Biochemist: This site on a cell surface protein from Vibrionaceae poses a mixed chemical problem: its loops set aromatic rings among charged and polar groups, which need new partners when a binder displaces their water. The binder is a nanobody, and numbering is sequential along each chain.

The target sequence: MFKYLFLITSFLLLGCQNNLGTEGLEYAKNPDGSYDKTIIVNYVGKEKNVIIPDYVTEIGYGAFRDYELTSVSIPNSVTEIGDYAFVYNQLTSVTIPDSVTKIGVWAFAVNQLTSVTIPDSLTKIEEGAFRGNELTSVTIPDSVTEIGEGAFYSNQLTSVTIPNSVTEIGDYAFRGNELTSVTIPDSVTKIRGWAFSGNKLTSVSIPNSVTEIGDGAFNDSVKIERR

The starting nanobody: QVQLVESGGGLAKPGGSLRLSCVATGTFRSGGPMGWYRQAPGKDRELVAEITRFGNTNYADSVKGRFTISRDDAKNAVYLQMSDLKSEDTAVYYCNIDADVEFGRGYRSRSYWGQGTRVTVSS

Backbone model:
Amino acid sequence: MFKYLFLITSFLLLGCQNNLGTEGLEYAKNPDGSYDKTIIVNYVGKEKNVIIPDYVTEIGYGAFRDYELTSVSIPNSVTEIGDYAFVYNQLTSVTIPDSVTKIGVWAFAVNQLTSVTIPDSLTKIEEGAFRGNELTSVTIPDSVTEIGEGAFYSNQLTSVTIPNSVTEIGDYAFRGNELTSVTIPDSVTKIRGWAFSGNKLTSVSIPNSVTEIGDGAFNDSVKIERR
Amino acid sequence: QVQLVESGGGLAKPGGSLRLSCVATGTFRSGGPMGWYRQAPGKDRELVAEITRFGNTNYADSVKGRFTISRDDAKNAVYLQMSDLKSEDTAVYYCNIDADVEFGRGYRSRSYWGQGTRVTVSS
Repeated sequence: MFKYLFLITSFLLLGCQNNLGTEGLEYAKNPDGSYDKTIIVNYVGKEKNVIIPDYVTEIGYGAFRDYELTSVSIPNSVTEIGDYAFVYNQLTSVTIPDSVTKIGVWAFAVNQLTSVTIPDSLTKIEEGAFRGNELTSVTIPDSVTEIGEGAFYSNQLTSVTIPNSVTEIGDYAFRGNELTSVTIPDSVTKIRGWAFSGNKLTSVSIPNSVTEIGDGAFNDSVKIERR
Repeated sequence: QVQLVESGGGLAKPGGSLRLSCVATGTFRSGGPMGWYRQAPGKDRELVAEITRFGNTNYADSVKGRFTISRDDAKNAVYLQMSDLKSEDTAVYYCNIDADVEFGRGYRSRSYWGQGTRVTVSS
């Protein structure tokens, strides 16, 4: 009882707890062998609820890969989340700060996210960034011009809002979801292979601007209507 | 390395039933759709059925109401229960499973195909 109460009180009394972060964070090395604590490259701790210190600006390649994390606190100092940074965890939610300008390949792949707010500074949703989650809907920001390969592969999407900024929808981008309809904006020129396969579409209206529709982009049963 | 082993094909009479099984062997992580495709002589390979990791199914129009797909993620298996078989169901049936495999410190997605199991429906 007192041990846990003391720890809780200690957290509340220390106004800069985020400066220390969860034990077990490992940082990039400078050429001289010293550590660059602005860049996390690995995690060797045992906590499943990770707090990232507020001096961190980059979560590096695979930094929290496959650690069974249930939550992570990402401070507003972070501008980059690297490739595979949180792949294969158990995150049910995550707050991605507006300061984040890069979310890498497979960065949040294979978690349990039921929702996510994508920062409006991104110009591309990278390959597999949110693949293998439990998303039921997603709003793609107006800054995005490209939805990468498998970006939302194998989720539970019943709806998606694709903004008029998007010109390309990548291979497998929405494969294995629950979409019953989708609006393809007039800005889109390419819908690549298998992009909407494995959904519940019965028909789709494709603007004449689309000059490329890849193999299997829609199930064979889907009626394609050009407009 | 991942290998898919199909079984359960064979000879059936019209109106009969067969159950196809596909089991993946090797080390991998499955998180995508699983499915059955078929190829009749002289025709292109076509989707028969697929099932998402959440259990949602899609069927070719020609098999709706007659075939049922299911999966068992603990066994890395996908099944096709075929009922009310017709001569036009004669084909080689292939299972397809998407798997995540390690590649360096990261991952990549690979699509694996079985070698095929023959189904012949004849009087």

Structural biologist: All structures and outcomes here are computed, reflecting predicted interface quality without experimental support.

Biochemist: Each candidate is compared with the parent, the best design so far. What about the binder mutations Thr52 to Ser and Asp100 to Glu?

Structural biologist: Thr52 in CDR2 rests against target Gly176. Asp100 in CDR3 forms a salt bridge with target Arg131, hydrogen bonds to Tyr88 and touches Trp106. Predicted affinity is far lower. No reliable pose emerges, so contacts cannot explain why.

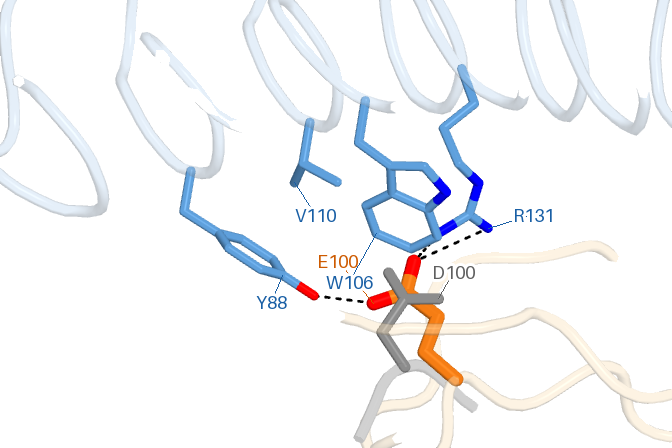
Asp100 to Glu, with the old side chain gray, the new one orange, and target Tyr88, Trp106 and Arg131 blue. These views use one predicted model apiece and draw its polar contacts as dashes; the text follows the consensus of the predictions, so the two can differ.

Biochemist: And Pro33 to Tyr with Arg53 to Tyr?

Structural biologist: Pro33 in CDR1 lies against target Tyr153 and Arg175, while Arg53 in CDR2 hydrogen bonds to target Ser154 and the backbone of Gly132 and Asn133. This candidate ranks far lower. Tyr33 keeps proline's neighbors, but Tyr53 only grazes target Ser154. Losing arginine's hydrogen bonds probably contributes.

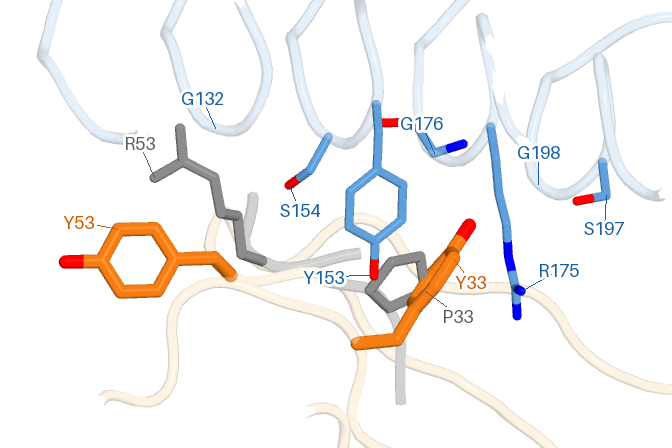
Pro33 to Tyr and Arg53 to Tyr, with target Gly132, Tyr153, Ser154 and Arg175.

Biochemist: How about Arg29 to Phe with Asp98 to Glu?

Structural biologist: Arg29 in CDR1 pairs with target Asp66 and touches Tyr88. Asp98 in CDR3 pairs with target Arg175 and hydrogen bonds to Tyr153. The mutations are predicted to strengthen binding, and this becomes the parent. Phe29 keeps the contact with target Tyr88 but loses the salt bridge. Glu98 keeps aspartate's interactions and also lies against target Arg175, perhaps thanks to its extra methylene.

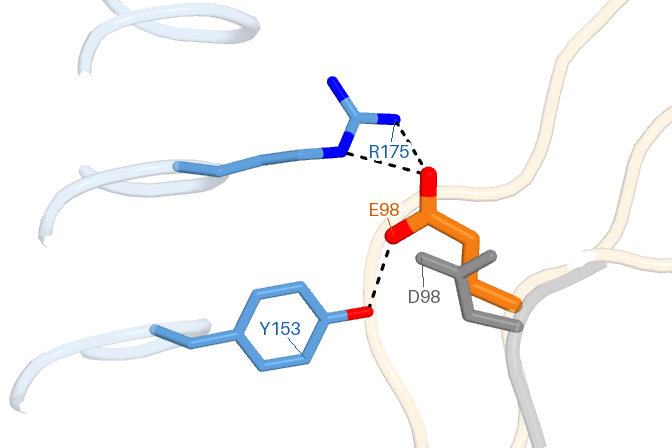
Asp98 to Glu, with target Tyr153 and Arg175.

Biochemist: What happens with Phe54 to Tyr and Tyr107 to Lys?

Structural biologist: Phe54 in CDR2 covers target Glu134, Asn155 and Gln156. Tyr107 in CDR3 nestles among target Arg65, Tyr84, Tyr88 and Trp106. The modelled interaction gets much weaker, with no dependable pose. Lysine may suit that aromatic, arginine-flanked patch poorly, though either mutation could be responsible.

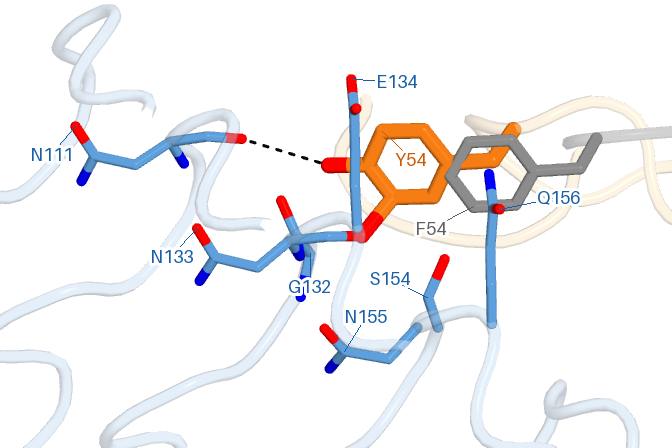
Phe54 to Tyr, with target Glu134, Asn155 and Gln156.

Biochemist: And Phe54 to Leu with Arg105 to Gly?

Structural biologist: Phe54 covers that same polar patch, and the backbone of Arg105 in CDR3 hydrogen bonds to target Tyr61. The pair is predicted to be strongly deleterious, and the binder cannot be placed with confidence. Losing a flat ring or loosening CDR3 might explain it.

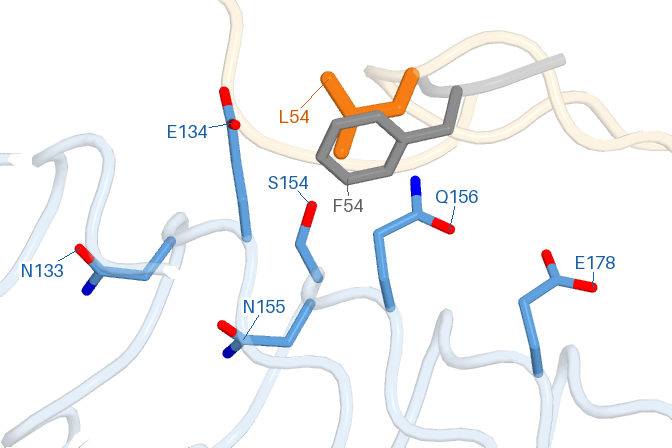
Phe54 to Leu, with target Glu134, Asn155 and Gln156.

Biochemist: What do Thr52 to Ser and Asp100 to Glu do on the current parent?

Structural biologist: Here Thr52 touches target Gly176, and Asp100 meets target Trp106 and Arg131. The candidate ranks lower. Ser52 has no lasting contact, while Glu100 keeps the salt bridge. Threonine's methyl group or aspartate's shorter reach may therefore matter.

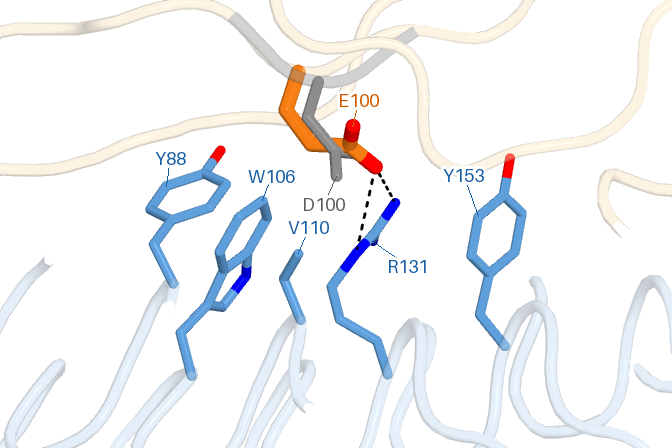
Asp100 to Glu, with target Tyr88, Trp106, Arg131 and Tyr153.

Biochemist: What about Gly31 to Lys with Arg108 to Gln?

Structural biologist: The backbone of Gly31 in CDR1 hydrogen bonds to target Ser154, and Arg108 in CDR3 merely brushes target Trp106. Predicted affinity is lower. Gln108 stays peripheral, but Lys31 loses the hydrogen bond, possibly because a side chain there shifts the loop.

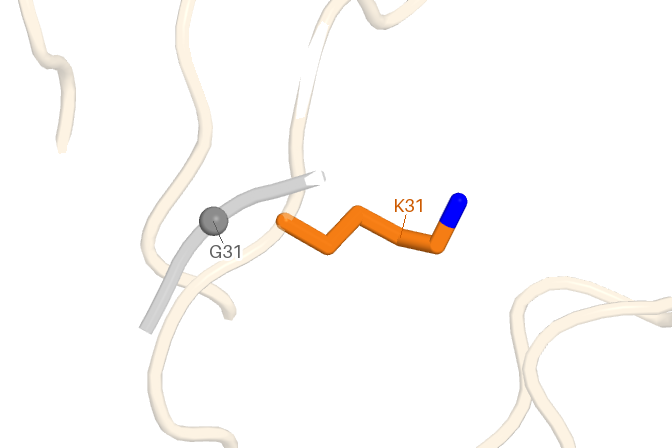
Gly31 to Lys, with no target residue close enough to be drawn.

Biochemist: And Tyr107 to Phe with Ser109 to Gly?

Structural biologist: Tyr107 sits in the aromatic patch and hydrogen bonds to target Arg65, while Ser109 in CDR3 hydrogen bonds to target Arg131. The modelled interaction gets stronger, and both mutations carry forward. Those hydrogen bonds disappear, yet Phe107 keeps the ring contacts and a backbone bond to target Tyr84, and also touches Val87. The ring may settle better, or glycine may ease the loop's fit; their effects are not separated.

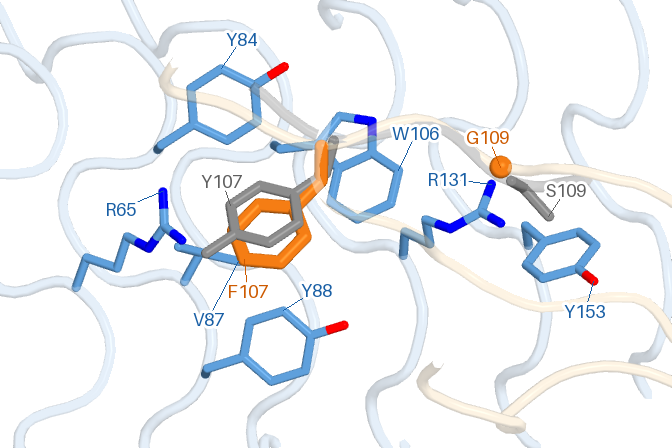
Tyr107 to Phe and Ser109 to Gly, with target Arg65, Tyr84, Val87, Tyr88, Trp106 and Arg131.

Biochemist: How does Asp100 to Ser with Arg105 to Tyr fare?

Structural biologist: Asp100 engages target Tyr88, Trp106 and Arg131, and the Arg105 backbone bonds to target Tyr61 and Arg65. This is predicted to weaken binding greatly. No trustworthy pose remains, but removing the charge partner of target Arg131 is a plausible cause.

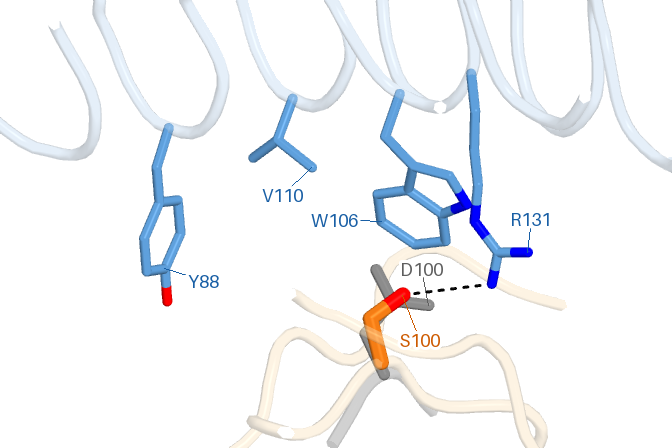
Asp100 to Ser, with target Tyr88, Trp106 and Arg131.

Biochemist: What about Gly31 to Asp with Gly32 to Asp?

Structural biologist: Gly31 bonds to target Ser154, and Gly32 skims target Tyr153 and Ser154. The candidate ranks much lower. Asp32 gains hydrogen bonds to those residues, but Asp31 loses its own, and binder Glu98 loses its bond to target Tyr153. Filling this glycine stretch may disturb the surrounding interface.

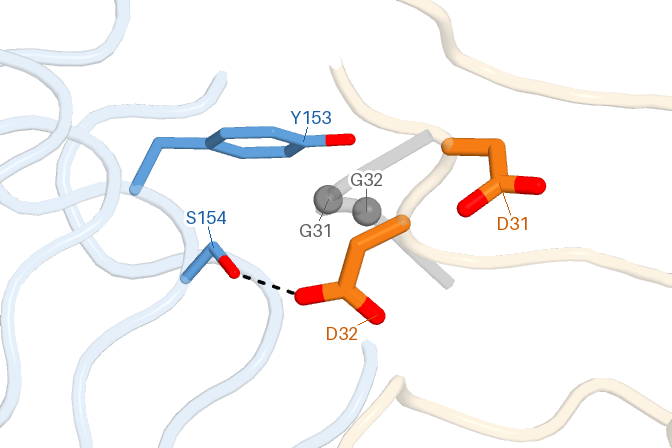
Gly31 to Asp and Gly32 to Asp, with target Tyr153 and Ser154.

Biochemist: And Glu50 to Arg with Asn58 to Asp?

Structural biologist: In CDR2, Glu50 forms a salt bridge with target Arg175, and Asn58 bonds to the backbone of target Asn199. Predicted affinity is much lower. Arg50 puts a positive charge beside target Arg175, and Asp58 loses the hydrogen bond. Repulsion probably contributes.

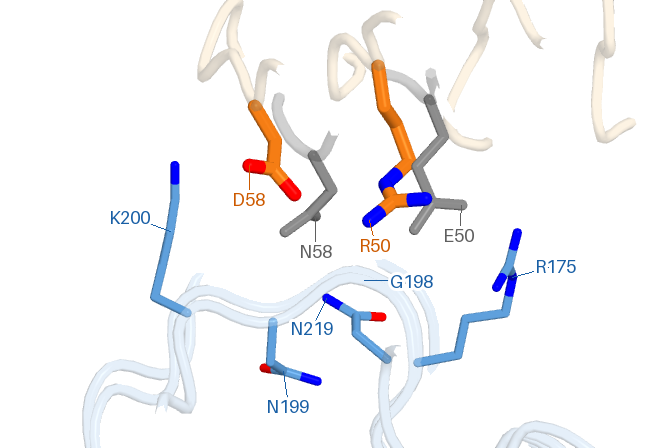
Glu50 to Arg and Asn58 to Asp, with target Arg175, Asn199, Lys200 and Asn219.

Biochemist: What does Asp100 to Gln do alone?

Structural biologist: Asp100 pairs with target Arg131, beside Tyr88 and Trp106. The mutation is predicted to be highly deleterious, leaving no credible pose. Glutamine is longer and uncharged, so together with the glutamate and serine candidates this suggests a preference for a short acid.

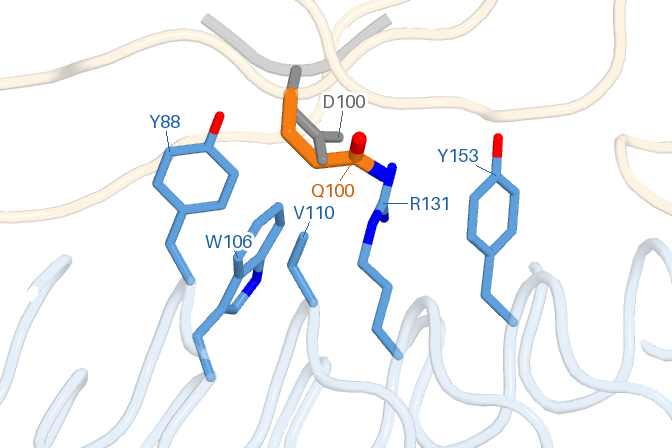
Asp100 to Gln, with target Tyr88, Trp106 and Arg131.

Biochemist: And Arg53 to Tyr alone?

Structural biologist: Arg53 hydrogen bonds to the backbone of target Gly132, Asn133 and Ser154. The modelled interaction gets far weaker, and the pose is uncertain. Tyrosine is thus damaging without any change at binder Pro33, probably because its hydroxyl cannot replace arginine's spread of hydrogen bond donors.

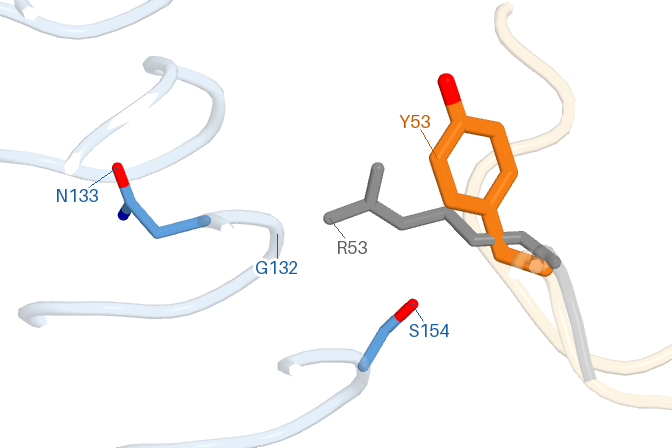
Arg53 to Tyr laid onto the parent's pose, with target Gly132, Asn133 and Ser154.

Biochemist: How about Glu50 to His with Arg53 to Gln?

Structural biologist: Glu50 pairs with target Arg175, and Arg53 holds those same target backbone groups. This candidate ranks far lower and has no convincing pose. Histidine lacks the negative charge and glutamine lacks arginine's reach, so both could contribute.

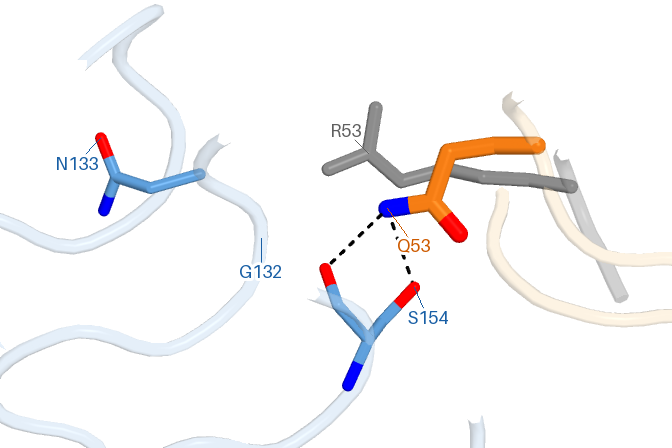
Arg53 to Gln, with target Gly132, Asn133 and Ser154.

Biochemist: What about Glu50 to Ser with Phe107 to Trp?

Structural biologist: Glu50 supplies that salt bridge, and Phe107 occupies the aromatic patch. The pair is predicted to weaken binding sharply. Trp107 keeps the same neighbors, but Ser50 makes no stable contact, and binder Glu102 loses its salt bridge to target Arg65. Lost charge pairing is a likely cause, although the larger ring may share the blame.

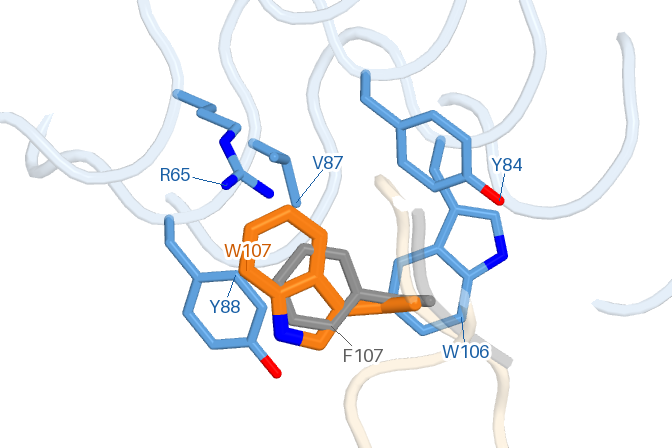
Phe107 to Trp, with target Arg65, Tyr84, Val87, Tyr88 and Trp106.

Biochemist: And Phe29 to Arg?

Structural biologist: Phe29 now touches target Tyr88 and Val110. The reversion is predicted to be about neutral, and the parent keeps Phe29. Arg29 regains its salt bridge to target Asp66 but comes near the like charge of target Arg65, effects that may cancel. This hints that Asp98 to Glu accounts for the earlier gain, though the background has changed.

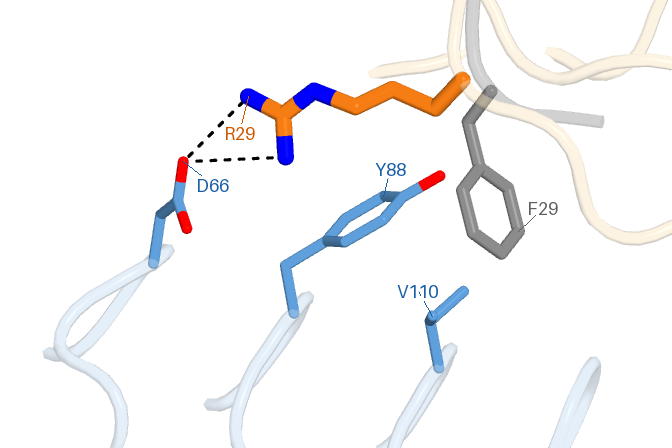
Phe29 to Arg, with target Asp66, Tyr88 and Val110.

Biochemist: What about Ser30 to Leu?

Structural biologist: Ser30 in CDR1 has no persistent target contact. The mutation is predicted to be beneficial and is kept. Leu30 has none either, though binder Glu50 gains a hydrogen bond to target Asn219. Any effect may be indirect, as the local contacts do not explain it.

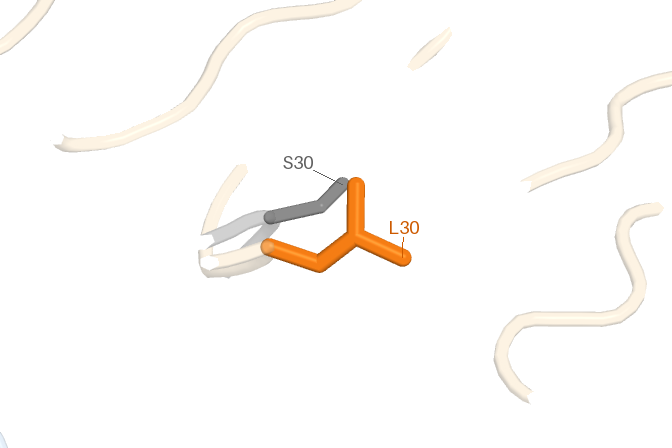
Ser30 to Leu, with no target residue close enough to be drawn.

Biochemist: Which design is best overall?

Structural biologist: The one carrying Arg29 to Phe, Ser30 to Leu, Asp98 to Glu, Tyr107 to Phe and Ser109 to Gly. It ranks far higher than the start, with a confidently predicted interface.

Its sequence: QVQLVESGGGLAKPGGSLRLSCVATGTFFLGGPMGWYRQAPGKDRELVAEITRFGNTNYADSVKGRFTISRDDAKNAVYLQMSDLKSEDTAVYYCNIEADVEFGRGFRGRSYWGQGTRVTVSS

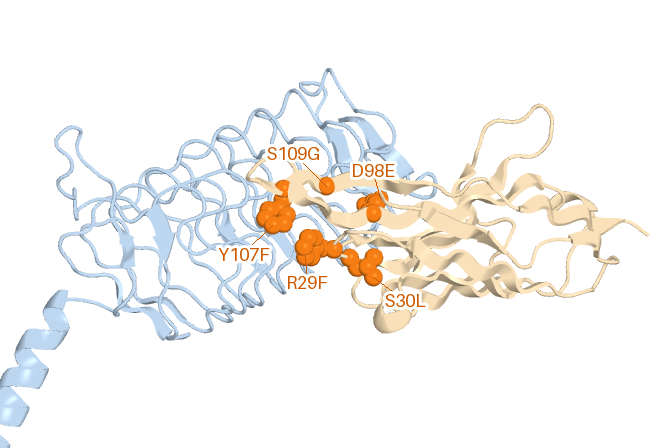
The final complex, with the target pale blue, the binder pale orange, and side chains that differ from the start as orange spheres.

Biochemist: So what does this target want from a binder?

Structural biologist: The predictions favor acids facing its arginines: a short Asp100 for target Arg131, Glu50 and Glu98 for target Arg175, and Glu102, never varied, for target Arg65. They also favor binder Arg53 donating hydrogen bonds to the target backbone. Asp100 and Arg53 have the clearest support, since each is also mutated alone.

From paired mutations, the predictions more tentatively favor binder Phe107 in the aromatic patch, Phe54 over the polar patch, Thr52 against target Gly176, and glycines at binder positions 31 and 32. Position 29 accepts Phe or Arg, and Leu is favored over Ser at 30 for unclear reasons. The predictions argue against placing positive charge beside target Arg175, removing the interface acids, replacing binder Arg53 or putting charged side chains on those CDR1 glycines.